# A nanobody interface with a DUF465 domain-containing protein

The target is a DUF465 domain-containing protein.

Target sequence: MNDYINRYQRQYKNALKTYEKLEKVKAEIDFKLKSNPVCSHLHKDLRTVNLDIKITLNEIEHIESHIHQHES

Starting nanobody, numbered sequentially along its chain: EVQLVESGGGVVQPGGSLRLSCAASGFTFRINNMYWYRQAAGIERELIASIYILGRTIYVDSVKGRFTISRDNSENTMYLQMNSLRAEDTGLYYCAKAKEEGPLFPPRNPEDYYWGQGTLVTVSS

Here is the predicted structure of the unmutated complex.
Amino acid sequence: MNDYINRYQRQYKNALKTYEKLEKVKAEIDFKLKSNPVCSHLHKDLRTVNLDIKITLNEIEHIESHIHQHES
Amino acid sequence: EVQLVESGGGVVQPGGSLRLSCAASGFTFRINNMYWYRQAAGIERELIASIYILGRTIYVDSVKGRFTISRDNSENTMYLQMNSLRAEDTGLYYCAKAKEEGPLFPPRNPEDYYWGQGTLVTVSS
Repeated sequence: MNDYINRYQRQYKNALKTYEKLEKVKAEIDFKLKSNPVCSHLHKDLRTVNLDIKITLNEIEHIESHIHQHES
Repeated sequence: EVQLVESGGGVVQPGGSLRLSCAASGFTFRINNMYWYRQAAGIERELIASIYILGRTIYVDSVKGRFTISRDNSENTMYLQMNSLRAEDTGLYYCAKAKEEGPLFPPRNPEDYYWGQGTLVTVSS
């Protein structure tokens, strides 16, 4: 019985789903920017989604490192 | 529909090198951990290398230092660079993707993966 492993597995799955959703949102913003390259609202949204992506990738990396430490 | 297509197998002398490729489609490649397995005749498939979405790699001891797994998310392709090949490396090499989203560890049951058709590697004089 590995309750901490199950918790990390759930967190990992959720982080991967979040990352996928954020990349889709980013792609939509990038597409809209092609038609409206100076739209300040789209640029603000892009900065927000890029930050959320970075946070999510850091969580993914942390989980991977914690579970698979010292693999060479 | 998930498709995995391996290529790059062939016949090589001991000490030689090969580079295998796995072209993937039908799923979001960059959010999926990917795996190489191999199968010698009469033996179960053996997990030999794993690559995580951020590029972390894990190898079985028998290939550490000789094989390098890598990925190119822009091309939806995974690679296996095989150096210093030995007769014992002979077998059918498969790329694999877990059927479940986001398993932290490689599933143990072969039925829990999508598989390619395999590419044959023969190491002989």

All structures and binding changes described here are computational predictions rather than measurements.

## The CDR loops against the target helices

The first design puts tryptophan in place of the binder's Tyr59 and leucine in place of its Gly102, and predicted binding suffers. Tyr59 only grazes the target's Ser72, while Gly102 lies lightly against its Gln9, Tyr12, Lys13 and Leu16. The variant cannot be placed reliably, so crowding by the leucine is only a possible explanation.

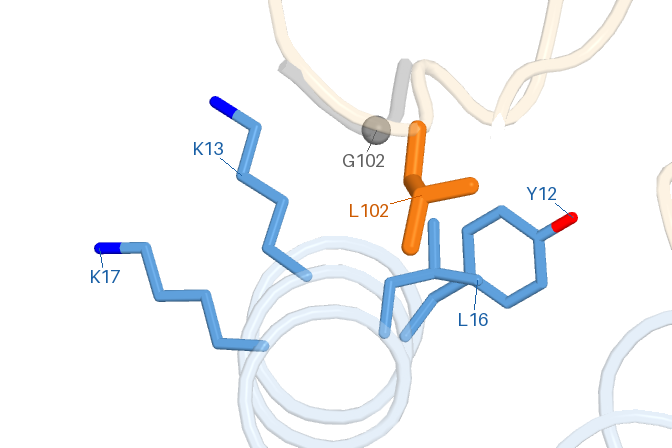
Leucine in place of Gly102, overlaid on the earlier pose near target Tyr12, Lys13 and Leu16, with the old side chain gray, the new orange and the target's residues blue. Dashes in these pictures mark polar contacts in a single prediction; the description keeps to bonds found in a majority of the models.

With leucine in place of Arg30, aspartate in place of Tyr52 and tyrosine in place of Ile53, modelled binding is worse. The swaps remove a salt bridge to the target's Glu23, replace a ring beside its Glu64 with a like charge, and add bulk near its Leu16, Tyr19 and Ile60. Any of these could matter, and no dependable pose emerges.

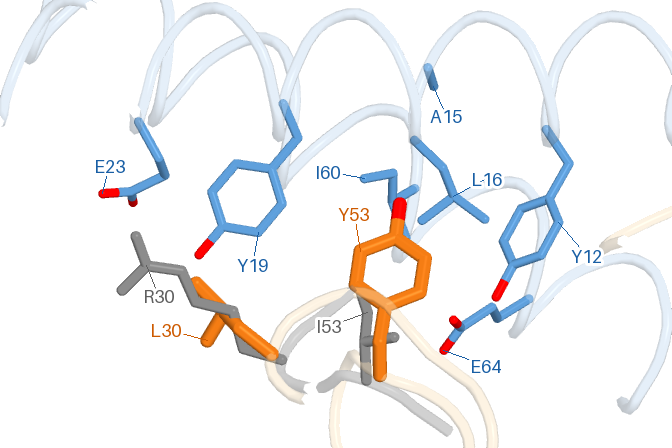
Tyrosine in place of Ile53 and leucine in place of Arg30, overlaid on the earlier pose near target Leu16, Tyr19 and Glu23.

Judged against the running best, still the starting nanobody, a design with leucine in place of Ile31 and asparagine in place of Tyr52 has a far looser predicted hold. Ile31 rests on the target's Tyr19 and Glu20, while Tyr52 lies against its Glu64 and hydrogen-bonds to its His68. The new pose is uncertain, but asparagine may be too short to stand in for the ring.

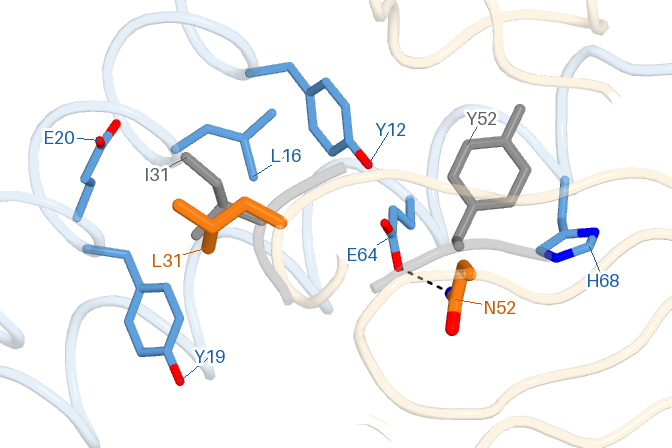
Leucine in place of Ile31 and asparagine in place of Tyr52, with target Tyr19, Glu20, Glu64 and His68.

With alanine in place of Arg56 and isoleucine in place of Phe105, computed affinity probably stays level with the running best. Position 56 gives up its hydrogen bond to the backbone of target His68, and position 105 keeps target Ile5 but loses Ile67 and His68. New backbone hydrogen bonds from binder residues 53 and 54 to target Glu64 may compensate. Neither swap is kept.

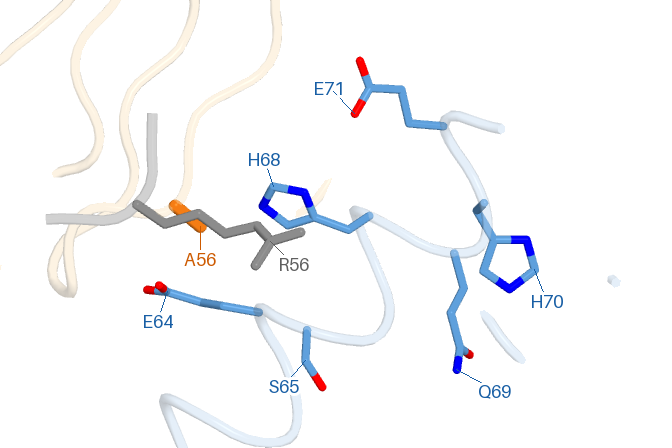
Alanine in place of Arg56, near target Glu64 and His68.

With valine installed in place of Ile53 and arginine in place of Phe105, the nanobody is predicted to be a superior binder. The smaller valine keeps target Leu16 but loses Tyr19 and Ile60, and the backbone at 53 and 54 bonds to target Glu64. Arg105 makes only glancing contacts, and the binder's Glu101 no longer sits near target Glu20. Since the previous design has the same backbone bonds, relief of that repulsion may be part of the difference. Both swaps enter the running best.

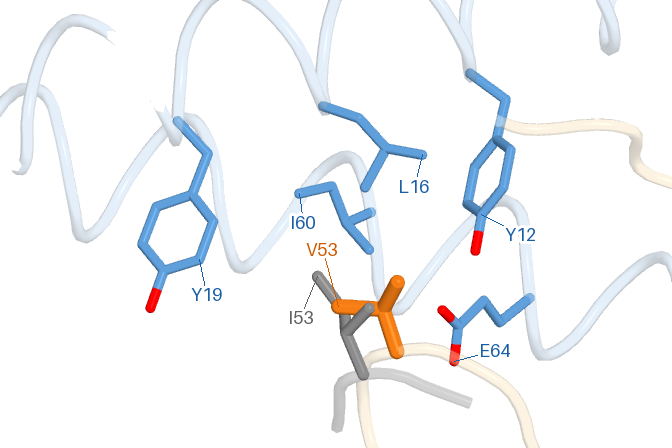
Valine in place of Ile53, among target Leu16, Tyr19, Ile60 and Glu64.

As for threonine in place of Arg56 and asparagine in place of Leu104, predicted binding suffers badly. Arg56 lies along the target's Glu64, Ser65 and His68, and Leu104 nestles among its Tyr8, Gln9, Tyr12, Ile63 and Ile67. A polar amide probably suits that largely hydrophobic pocket poorly, though the variant has no trustworthy pose to confirm it.

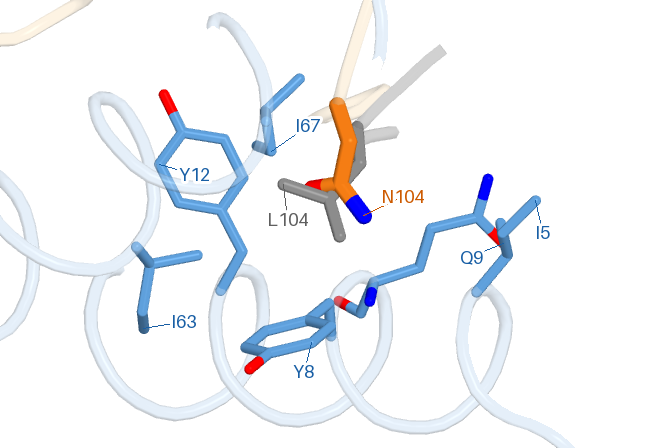
Asparagine in place of Leu104, among target Tyr8, Tyr12, Ile63 and Ile67.

## Around the target's Glu61 and Glu64

With lysine in place of Ile31 and histidine in place of Arg56, computed binding is worse. Lys31 keeps target Glu20 but loses the Tyr19 ring. The binder's Thr28 also lets go of Glu20, and its Glu101 again lies near that like charge. His56 gains a hydrogen bond to target Glu61 while losing His68, apparently too little to offset the other changes.

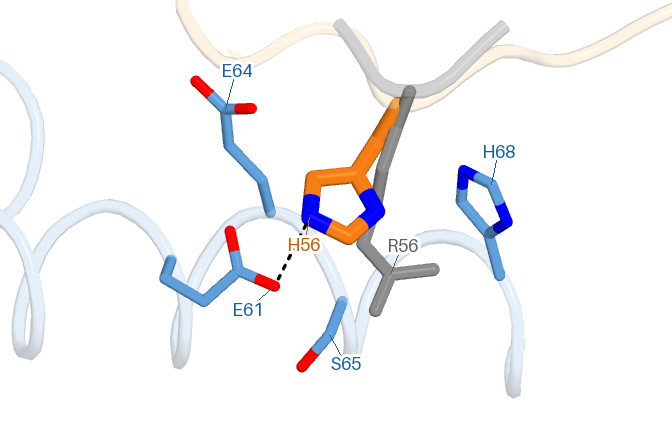
Histidine in place of Arg56, beside target Glu61, Glu64 and Ser65.

Judged against the running best, the design with lysine in place of Leu54 and threonine in place of Tyr59 has a far firmer modelled hold. Lys54 trades packing against target Ile60 and Glu64 for Leu57, keeps its backbone bond, and brings positive charge near target Glu61. Binder Arg30, Val53 and Glu100 gain contact with target Tyr19, Ile60 and Lys13, respectively. Neither residue at 59 touches the target steadily, though an indirect effect is possible. Both swaps are carried forward.

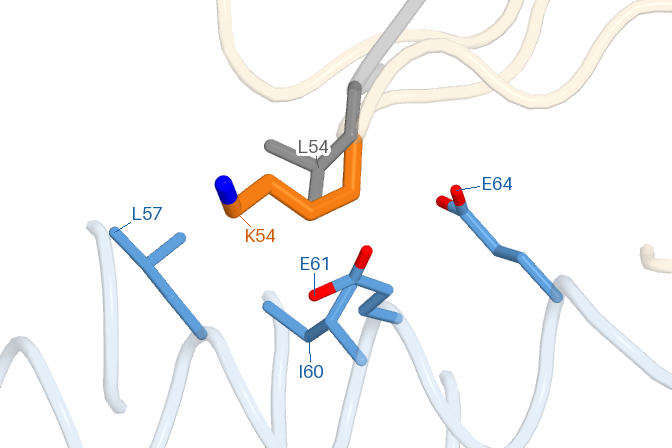
Lysine in place of Leu54, beside target Leu57, Ile60, Glu61 and Glu64.

With phenylalanine in place of Asn33 and leucine in place of Lys54, predicted affinity probably sinks below the running best. Phe33 exchanges a hydrogen bond to target Tyr12 for packing against it, and Leu54 returns from target Leu57 to Ile60 and Glu64. Binder Arg56 gains a salt bridge to target Glu61, but Arg30 and Val53 lose their recently gained contacts, which may outweigh it.

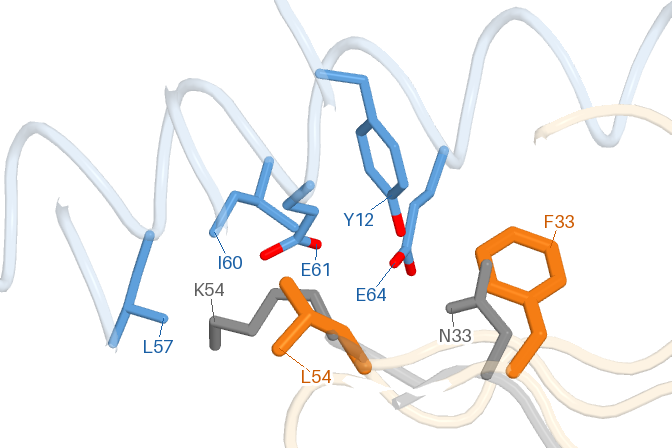
Leucine in place of Lys54 and phenylalanine in place of Asn33, with target Tyr12, Ile60 and Glu61.

Given tryptophan in place of Tyr52 and aspartate in place of Glu100, the nanobody is expected to be an inferior binder. The larger ring keeps target Glu64 and Ile67 and exchanges His70 for His68. The shorter acid retains the salt bridge to target Lys13 but no longer lies against it. Binder Lys54 also leaves target Leu57, and Arg105 leaves target Ile5, so scattered packing losses may add up.

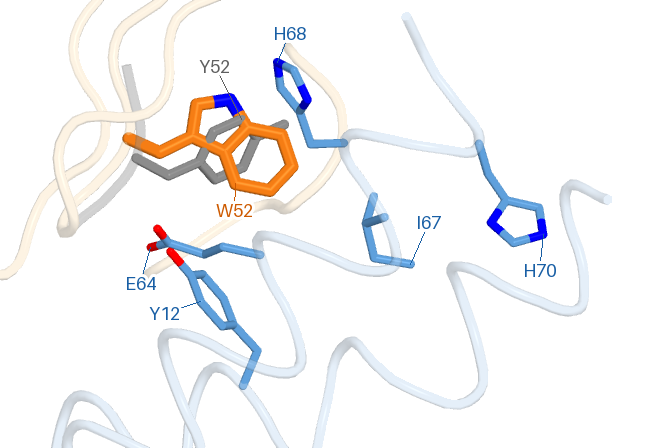
Tryptophan in place of Tyr52, near target Glu64, Ile67, His68 and His70.

In the case of isoleucine in place of Val53, tyrosine in place of Lys54 and tyrosine in place of Pro106, modelled binding suffers greatly. Val53 meets target Leu16 and Ile60, Lys54 meets target Leu57 and Glu61, and Pro106 meets target His70. Each swap adds bulk at an existing contact, but with the variant's placement unresolved, crowding remains a guess.

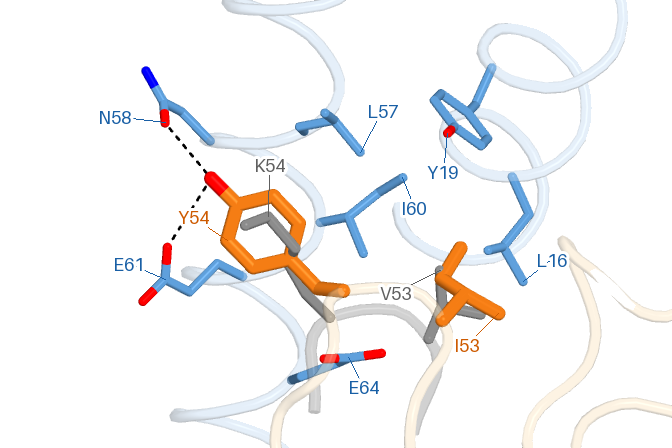
Tyrosine in place of Lys54 and isoleucine in place of Val53, with target Leu16, Leu57, Ile60 and Glu61.

## The target's C-terminal stretch and the Gln9–Tyr12 surface

With asparagine in place of Tyr52 and leucine in place of Ile58, predicted binding is far worse. In the running best, Tyr52 covers target Glu64, Ile67 and His70, and Ile58 spans target Ile67 through His70. This design, like the earlier one with Asn52, finds no reliable pose, which suggests a need for the ring, although neither tests it alone.

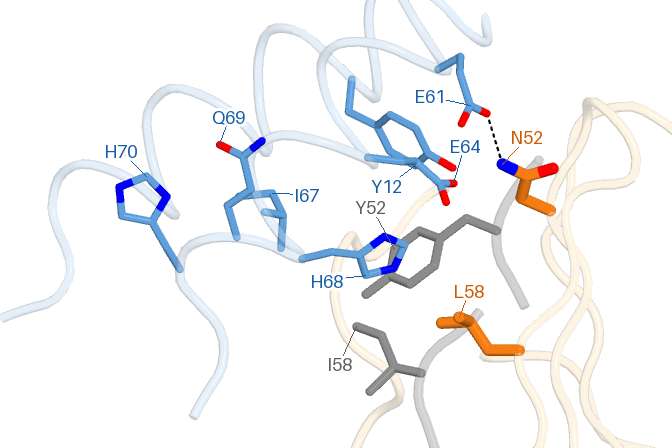
Asparagine in place of Tyr52 and leucine in place of Ile58, with target Glu64 and Ile67 through His70.

Against the running best, the design with glycine in place of Arg56 and serine in place of Gly102 has a much looser computed hold. Arg56 hydrogen-bonds to the backbone of target Ile67, and the Gly102 backbone bonds to target Gln9. Glycine cannot supply the first bond, and a side chain at 102 might disturb the second. As with Leu102, no convincing complex results.

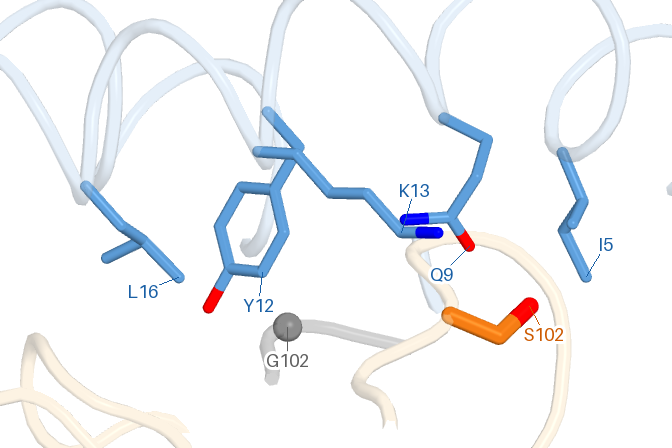
Serine in place of Gly102, overlaid on the earlier pose near target Gln9, Tyr12 and Lys13.

With serine in place of Arg30, proline in place of Asn33 and glycine in place of Ile58, modelled affinity probably falls below the running best. Ser30 loses target Glu23 and only brushes Tyr19, Pro33 lacks the hydrogen bond to target Tyr12, and Gly58 has no lasting contact with the target's C-terminal stretch. The thinner interface plausibly explains the decline.

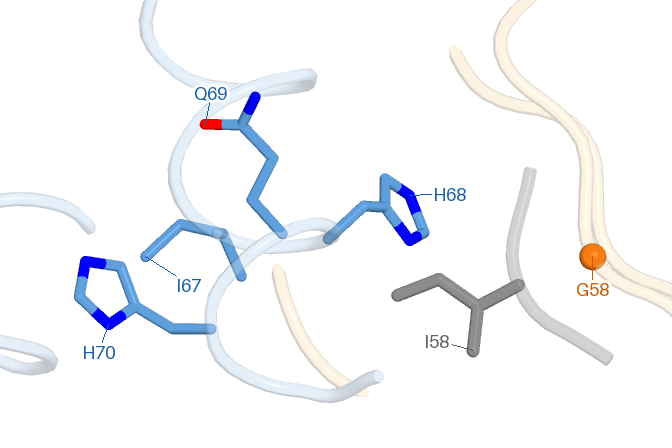
Glycine in place of Ile58, beside target Ile67 through His70.

With phenylalanine in place of Asn33, leucine in place of Lys54 and leucine in place of Pro103, the nanobody is predicted to prove a superior binder. Phe33 again trades its hydrogen bond for packing against target Tyr12, and Leu54 covers target Ile60, Glu61 and Glu64. Those two swaps alone fare worse against the same running best, so Leu103 makes the difference in this setting. It merely skims target Gln9 and Lys13, much as proline skims Gln9, so its contacts do not explain why. All three swaps are kept.

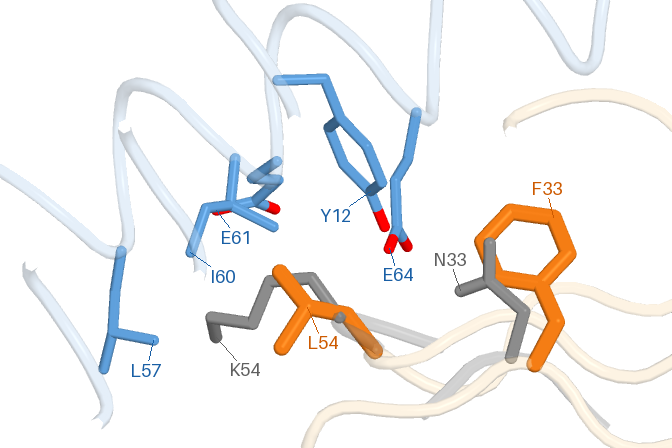
Leucine in place of Lys54 and phenylalanine in place of Asn33, with target Tyr12, Ile60, Glu61 and Glu64.

As for serine in place of Arg30 and leucine in place of Arg56, computed binding suffers severely. Ser30 no longer reaches target Glu23. Leu56 rests against target Glu64 but lacks arginine's hydrogen bond to Ser65 and its contact with His68, and binder Ile58 also loses that histidine. Removing long, positive side chains from beside acidic surfaces is a plausible cause.

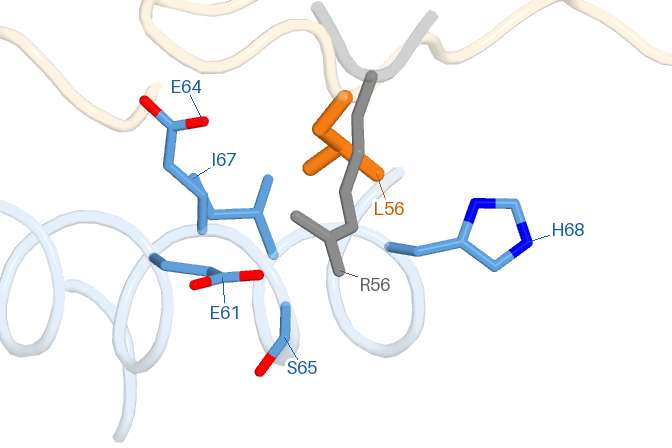
Leucine in place of Arg56, near target Glu64, Ser65 and His68.

With arginine in place of Tyr52 and histidine in place of Leu104, binding is expected to be far worse. One swap removes the ring lying against target Glu64 and His68. The other puts a polar ring where leucine fits among target Tyr8, Tyr12, Ile63 and Ile67. The pose is unresolved, but the result agrees with earlier designs carrying asparagine at either position.

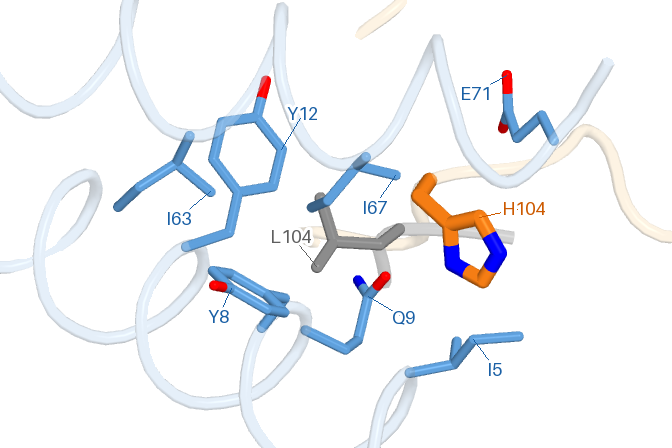
Histidine in place of Leu104, among target Tyr8, Tyr12, Ile63 and Ile67.

Judged against the running best, the design with lysine in place of Leu54 and serine in place of Arg56 has a far looser predicted hold. Lys54 keeps leucine's contacts and adds target Leu57. Ser56 loses target Ser65 and His68, while binder Thr57 loses its backbone bond to His68 and Ile58 parts from target Glu71. Because lysine appears in an earlier favorable design, serine is the likelier cause, though it is not isolated.

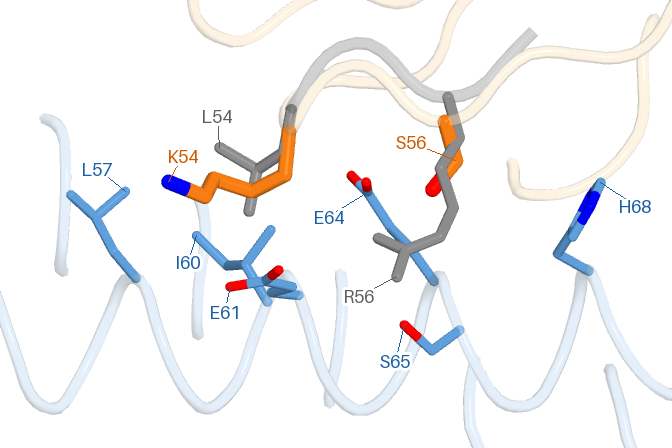
Lysine in place of Leu54 and serine in place of Arg56, with target Leu57, Glu64, Ser65 and His68.

## The whole interface

The best design overall differs from the start by Phe33, Val53, Thr59, Leu103 and Arg105, with leucine restored at 54. Its predicted binding is far better than the starting nanobody's.

Final sequence: EVQLVESGGGVVQPGGSLRLSCAASGFTFRINFMYWYRQAAGIERELIASIYVLGRTITVDSVKGRFTISRDNSENTMYLQMNSLRAEDTGLYYCAKAKEEGLLRPPRNPEDYYWGQGTLVTVSS

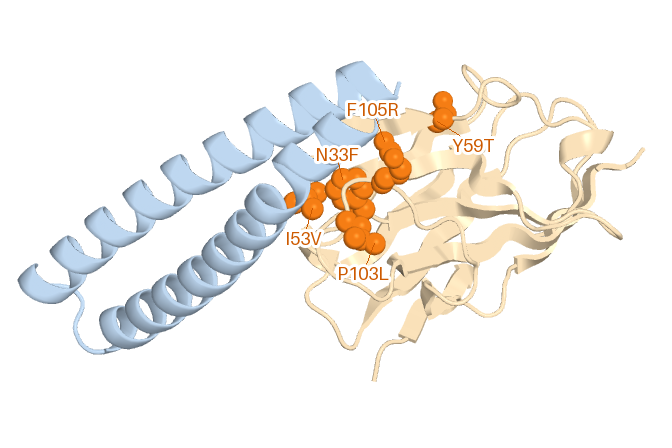
The final complex, with the target pale blue, the binder pale orange and the side chains that differ from the start as orange spheres.

In CDR3, the predictions favor leucine at 104, filling the pocket formed by target Tyr8, Tyr12, Ile63 and Ile67, with glycine at 102 bonding through its backbone to target Gln9. Leucine is preferred to proline at 103, at least alongside Phe33 and Leu54. Complementary charges flank this segment, Glu100 pairing with target Lys13 and Arg105 with target Glu71.

In CDR2, they favor tyrosine at 52 and isoleucine at 58 around target His68, a compact valine at 53 against target Leu16, and leucine or lysine at 54, with the backbone of 53 and 54 bonded to target Glu64. Arginine is the safest choice at 56, although one design with alanine holds level. In CDR1, they favor Thr28 bonded to target Glu20, a long arginine at 30 reaching target Glu23, and hydrophobic isoleucine at 31 against target Tyr19. Position 33 can meet target Tyr12 with either asparagine or phenylalanine.

The predictions disfavor designs with polar residues at 104, side chains at 102, replacements for Tyr52, or shortened side chains at 30, 58 and 100. These swaps all come in combination with others, so each caution is an inference.